The target is an AraC-type arabinose-binding/dimerisation domain-containing protein from Deinococci.

Target sequence: MNLLEKARYGAVRGVELLADHPEVRLVLFSLQEGQEVKGRGEPWVFLLALEGEGVLWAGERSLEARAGTLLMAEPGEPHGARAGQGRFLVLGIIAPRP

Starting minibinder sequence: QLDFIADAFAIMSGGKLSDEDYTEKAKELVELAKGDPKMKKALENAINDREKFKKLMKKMYKKMSDSKKNKVEDVLIEILQ

Predicted starting complex, target first:
Amino acid sequence: MNLLEKARYGAVRGVELLADHPEVRLVLFSLQEGQEVKGRGEPWVFLLALEGEGVLWAGERSLEARAGTLLMAEPGEPHGARAGQGRFLVLGIIAPRP
Amino acid sequence: QLDFIADAFAIMSGGKLSDEDYTEKAKELVELAKGDPKMKKALENAINDREKFKKLMKKMYKKMSDSKKNKVEDVLIEILQ
């Protein structure tokens, strides 16, 4: 599958469950300006920017993000992704699935 | 290709959430229907029938404004984690 081709941008955030296995869950977030996703749970969460620009955060840490930027959220940390001045495509990897 | 609403409810229905956690999230979704009293009542009556609840939520979601759809997504995104 090509994740850039799966992106779905619009007034309703694109959220797609790509895989759901006991050891790992993959979710694709297609965000545009003004849009954000948030999470918090017991699994490790990895947020990988695939395209565009935005911010990834976990706990009190934040990163200006572009394609290739990875942020790792430890168990229990609140985390999220926010689009910058355009489109922002983010892969969420949740391990293990809760 | 996966339908996010159906996938999120498969997670809720598959027993991966406690009955308490499921009920809490289901009640949050019911409150998003308060602008449609008939649908809200139907959802309330179906809370303990997870397959019926899923079908009603999908029906409501298709008719919702974009703003309300994003609020439904907020609840469902929390379930993923």
């Amino acid at each position: 599958m090509n994740l850039l081709e799966k992106a779905r941008y619009g007034a309703v955030r694109g959220v797609e469950l790509l895989a759901d296995h006991p050891e790992v869950r993959l979710v694709l977030f297609s965000l545009q300006e003004g849009q954000e996703v948030k999470g918090r749970g017991e699994p490790w969460v990895f947020l990988l920017a695939l395209e565009g620009e935005g911010v990834l955060w976990a706990g009190e840490r934040s990163l200006e993000a572009r394609a290739g930027t990875l942020l790792m959220a430890e168990p229990g940390e609140p985390h999220g992704a926010r689009a910058g001045q355009g489109r922002f495509l983010v892969l969420g990897i949740i391990a293990p699935r809760p | 290709q996966l339908d996010f609403i159906a996938d999120a409810f498969a997670i809720m229905s598959g027993g991966k959430l406690s009955d308490e956690d499921y009920t809490e999230k289901a009640k949050e979704l019911v409150e998003l229907a308060k602008g449609d009293p008939k649908m809200k009542k139907a959802l309330e009556n179906a809370i303990n029938d997870r397959e019926k609840f899923k079908k009603l939520m999908k029906k409501m979601y298709k008719k919702m404004s974009d703003s309300k759809k994003n609020k439904v997504e907020d609840v469902l995104i929390e379930i993923l984690q």

All structures and binding effects described here are predicted by computation, not measured in the laboratory.

## Mutant 1

For the binder carrying Asp66Trp/Asn70Tyr, predicted association is disfavored relative to the parent (the best design so far, here the starting one). In helix 5, Asp66 lies against target Ala11 and Val12, while Asn70 hydrogen-bonds to both backbones of target Ala11 and Arg13. The mutant cannot be placed reliably, perhaps because aromatic rings fit poorly against this loop.

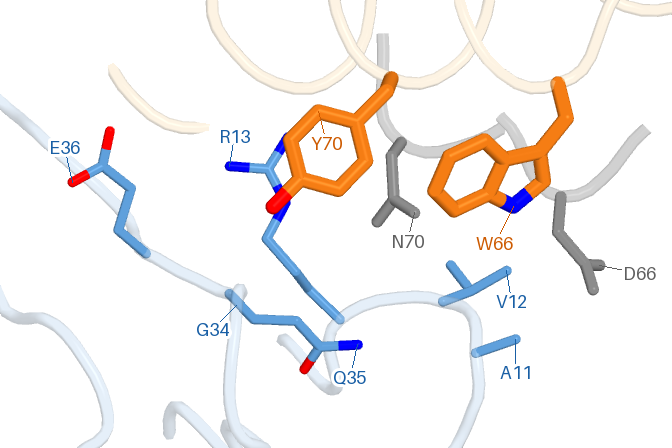
Asp66Trp/Asn70Tyr near Ala11, Val12 and Arg13, with old side chains gray, new ones orange and target residues blue. The close-ups each come from a single predicted structure, whose polar contacts are dashed; the text counts only contacts that most of the models share.

## Mutant 2

Tyr61Glu would seem to leave predicted affinity much lower. Tyr61, in helix 4, only grazes target Val12, which hardly explains why the mutant has no dependable binding mode. The ring may support the binder's own fold.

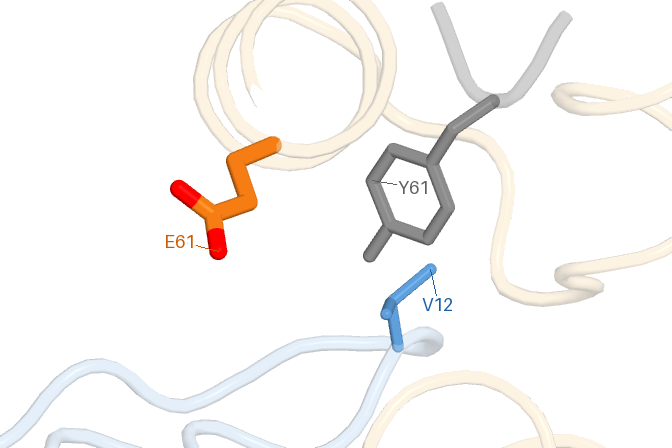
Tyr61Glu near target Val12, overlaid on the parent's pose.

## Mutant 3

With Asn70Gln, the binder is predicted to underperform the parent, and its placement becomes uncertain. Glutamine keeps the amide but adds a methylene, suggesting that the hydrogen bonds to target Ala11 and Arg13 depend on asparagine's shorter reach.

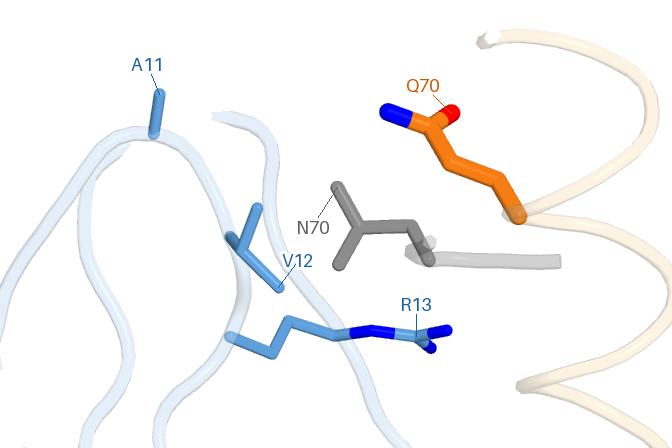
Asn70Gln beside target Ala11, Val12 and Arg13.

## Mutant 4

For the binder carrying Phe4Arg/Lys16Phe, modelled association is strongly disfavored. In the parent, Phe4 of helix 1 covers target Val15, and the loop residue Lys16 forms a salt bridge with target Asp20 while lying near the like-charged Arg97. No reliable complex emerges. A charge against valine is plausibly costly, but the edits are not separated.

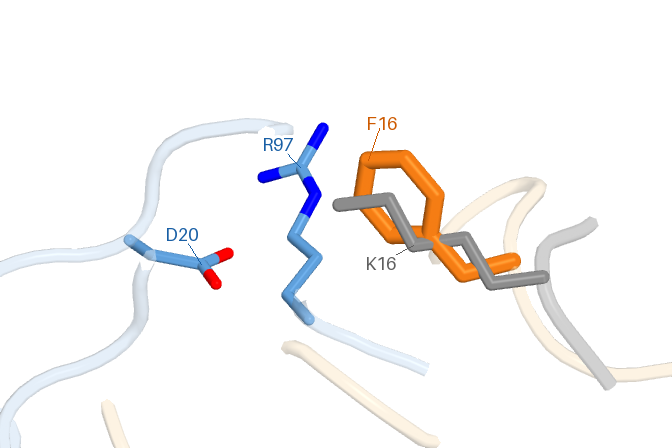
Lys16Phe near target Asp20 and Arg97, overlaid on the parent's pose.

## Mutant 5

Lys54Ala/Glu73Gln appears to leave predicted affinity higher. Position 54, in helix 4, has no persistent target contact before or after. Gln73 gives up glutamate's salt bridge with target Arg13 but still rests against it, now hydrogen-bonding to it, backbone included. Binder Gln81 also gains contact with target Ile94. An amide, able to donate as well as accept hydrogen bonds, may suit this loop, though neither edit is tested alone. Both are carried forward.

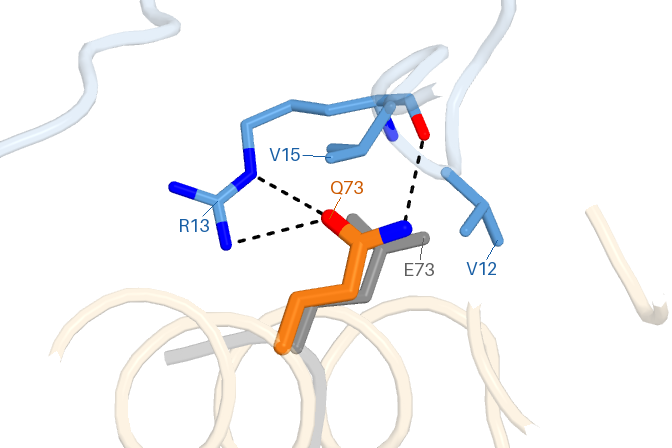
Glu73Gln beside target Val12, Arg13 and Val15.

## Mutant 6

With Lys16Tyr, the binder is expected to underperform the parent. Lys16 has no lasting target contact in the current parent, whereas tyrosine lies against target Arg97. The added contact does not explain the decline.

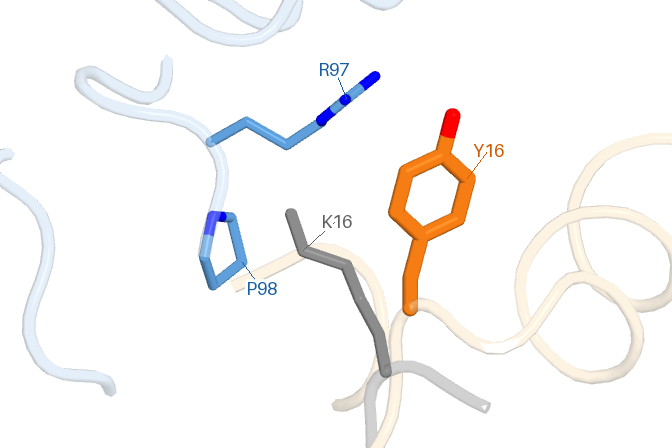
Lys16Tyr beside target Arg97 and Pro98.

## Mutant 7

For the binder carrying Lys16Glu, predicted association is favored over the parent. Glutamate forms a salt bridge with target Arg97 where lysine had no stable partner. Reversing the charge probably suits this basic patch, and the edit is retained.

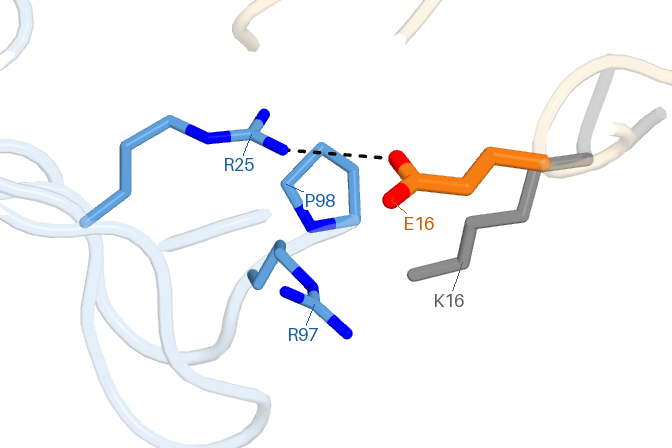
Lys16Glu near target Arg25, Arg97 and Pro98.

## Mutant 8

It would seem that Gln1Ser/Gly14Ser raises predicted affinity. The terminal Gln1 rests on target Glu16, which serine only brushes, and position 14 in helix 1 has no regular target contact either way. The contacts do not account for the gain. Both edits enter the parent.

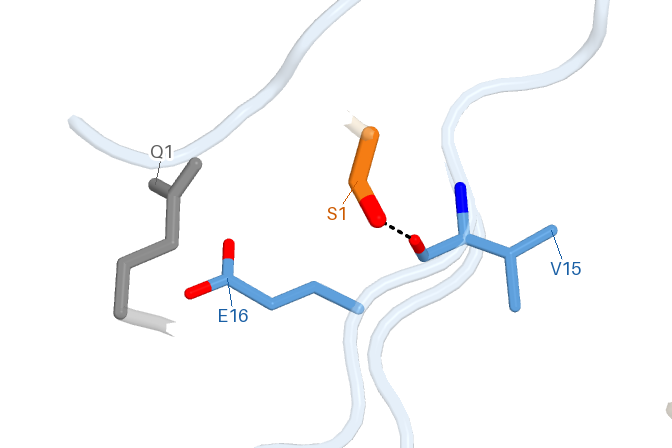
Gln1Ser near target Val15 and Glu16, with the old binder overlaid on the new pose.

## Mutant 9

With Asp74His/Leu80Lys, the binder falls far below the parent in the predictions and has no well-defined placement. In helix 5, Asp74 forms a salt bridge with target Arg13, while Leu80 lies on target Arg25 and Val27 and hydrogen-bonds to Arg25 through its own backbone. Losing the acid or putting lysine beside an arginine could each be responsible.

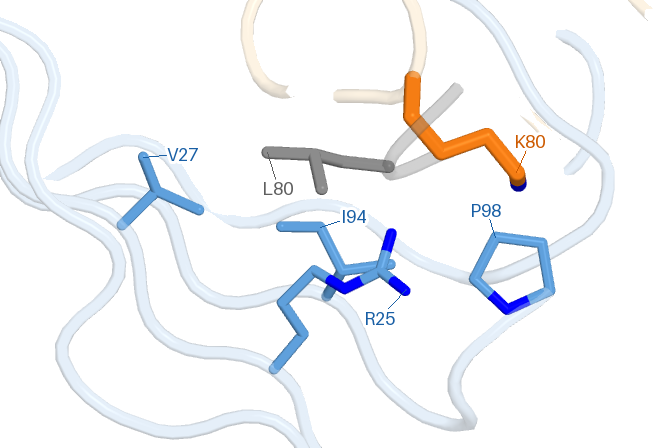
Leu80Lys near target Arg25, Val27 and Ile94.

## Mutant 10

For the binder carrying Asp7Leu/Gln81Leu, computed association is heavily disfavored. Leu7, in helix 1, keeps aspartate's contact with target Leu17 and adds Asp20. The terminal Leu81 stays on target Gly39 and Ile94 and reaches Phe29, but cannot make glutamine's hydrogen bond to His79.

Binder Ser1 and Leu2 gain hydrogen bonds to target Glu16 and Leu17, respectively. However, binder Asn70, Ile77 and Leu80 lose their packing against target Arg13, Val15 and Val27, respectively. The new contacts may come at the cost of seating helix 5.

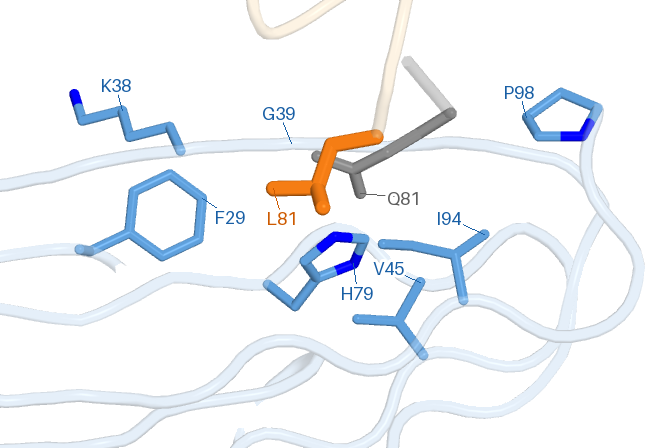
Gln81Leu among target Phe29, Gly39, His79 and Ile94.

## Mutant 11

Lys69Tyr/Ile77Val seems to leave predicted affinity far lower, with no trustworthy arrangement of the complex. In the parent's helix 5, Lys69 lies along target Val12, and Ile77 covers target Val15 and Phe29. Valine may underfill that hydrophobic patch, or tyrosine may crowd the loop.

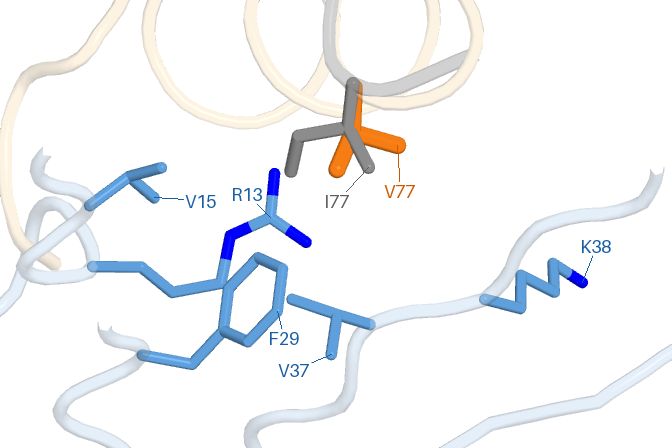
Ile77Val near target Val15 and Phe29, overlaid on the parent's pose.

## Mutant 12

With Phe4Leu/Leu80Val, the binder is predicted to underperform the parent by a wide margin. Leu4 still touches target Val15. Val80 retains its packing and backbone hydrogen bond with target Arg25 but no longer reaches Val27. Binder Ile77 gains target Val37 and binder Ile79 hydrogen-bonds to target Arg25, while binder Gln81 leaves target Gly39. The smaller side chains may fill the interface less well.

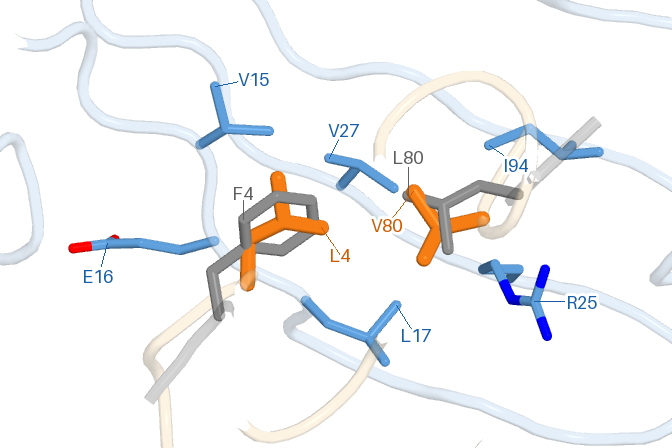
Phe4Leu/Leu80Val near target Val15, Arg25 and Val27.

## Mutant 13

For the binder carrying Asp7Glu, modelled association is disfavored relative to the parent. Both acids rest against target Leu17, so the longer chain finds no new partner, and the contacts leave the loss unexplained.

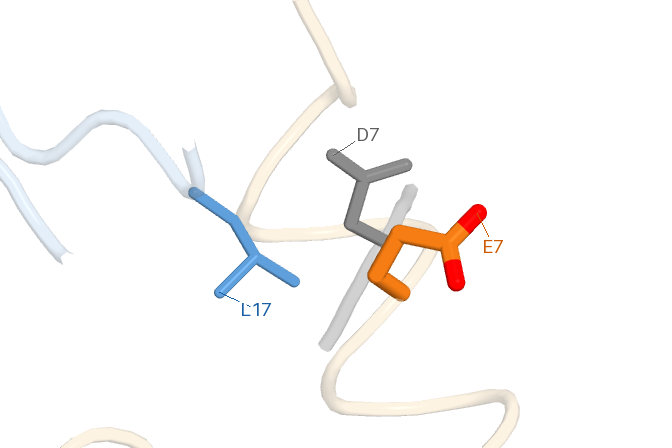
Asp7Glu beside target Leu17.

## Mutant 14

It would seem that Ser1Arg/Gln73Arg sharply lowers predicted affinity, leaving the binding mode unresolved. Ser1 only skims target Glu16, whereas Gln73 hydrogen-bonds to target Arg13. Repulsion between the new Arg73 and target Arg13 is a plausible cause, though it is not isolated.

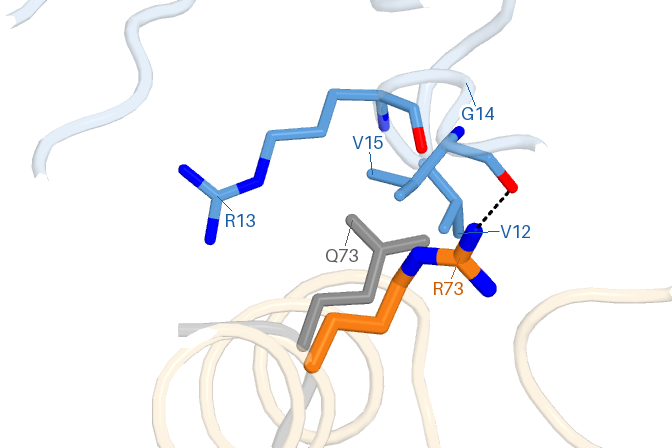
Gln73Arg near target Val12, Arg13 and Val15.

## Mutant 15

With Ser1Phe/Ile77Asp, the binder is expected to perform much worse than the parent and cannot be positioned with confidence. Phenylalanine replaces a serine at the fringe of target Glu16. Aspartate replaces the isoleucine on target Val15 and Phe29, a nonpolar surface likely to accommodate a carboxylate poorly.

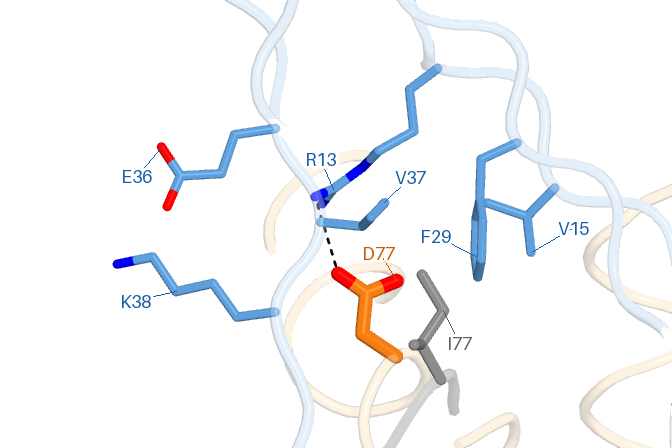
Ile77Asp near target Val15 and Phe29.

## Mutant 16

For the binder carrying Glu16Asp, predicted association is on par with the parent, which stays unchanged. By now binder Glu16 only brushes target Arg25 and Arg97, and aspartate makes no sustained contact. Negative charge near these arginines may therefore matter more than a particular salt bridge.

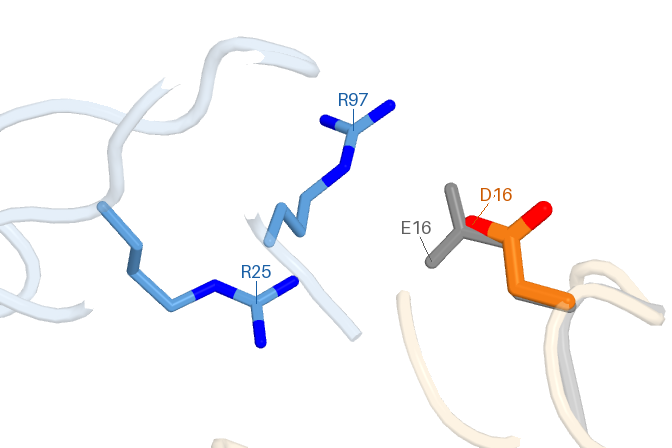
Glu16Asp near target Arg25 and Arg97.

## Mutant 17

Asn70Trp/Asp74Trp appears to leave predicted affinity much lower, and no reliable complex is obtained. The edits remove the amide that hydrogen-bonds to target Ala11 and Arg13 and the acid that pairs with Arg13. Bulky indoles are probably poor substitutes for these short polar groups.

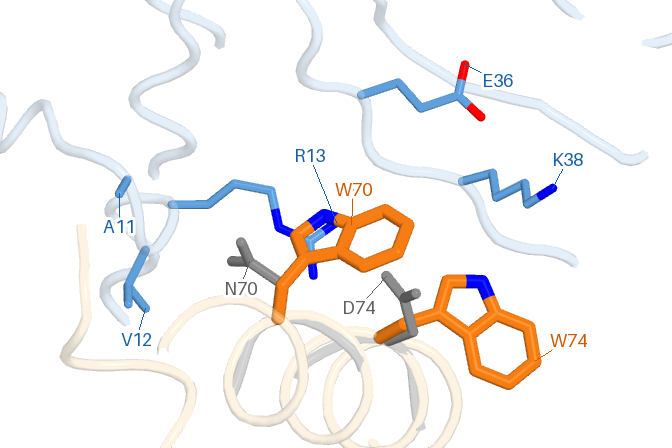
Asn70Trp/Asp74Trp near target Ala11, Val12 and Arg13, overlaid on the parent's pose.

## Best design and target preferences

The best design is mutant 8, which carries Gln1Ser/Gly14Ser/Lys16Glu/Lys54Ala/Glu73Gln. It is predicted to bind far better than the starting design, with a confidently modelled interface.

Final sequence: SLDFIADAFAIMSSGELSDEDYTEKAKELVELAKGDPKMKKALENAINDREKFAKLMKKMYKKMSDSKKNKVQDVLIEILQ

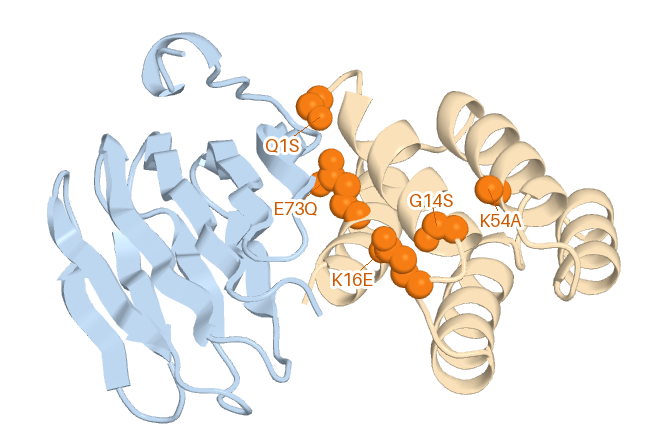
The final complex, with the target pale blue, the binder pale orange and side chains that differ from the start as orange spheres.

Helix 5 carries most of the interface. Against the target's Ala11–Arg13 loop, the predictions favor compact polar binder residues: asparagine at 70, where even glutamine fares worse, glutamine at 73 and aspartate at 74, with Asp66 and Lys69 lying alongside target Val12.

On the target's strands, they favor substantial hydrophobic side chains: binder Phe4 on Val15, Ile77 on Val15 and Phe29, and Leu80 on Arg25 and Val27. Binder Gln81 adds a hydrogen bond to target His79. Elsewhere in the binder, they favor aspartate at 7, either acid at 16 near target Arg97, and keeping Tyr61.

The predictions disfavor mutants that put aromatic bulk against the Ala11–Arg13 loop, add positive charge beside target arginines, or shrink or charge the hydrophobic contacts. Most of this evidence comes from paired edits, so the preferences are best established at binder positions 7, 16, 61 and 70, which are tested singly.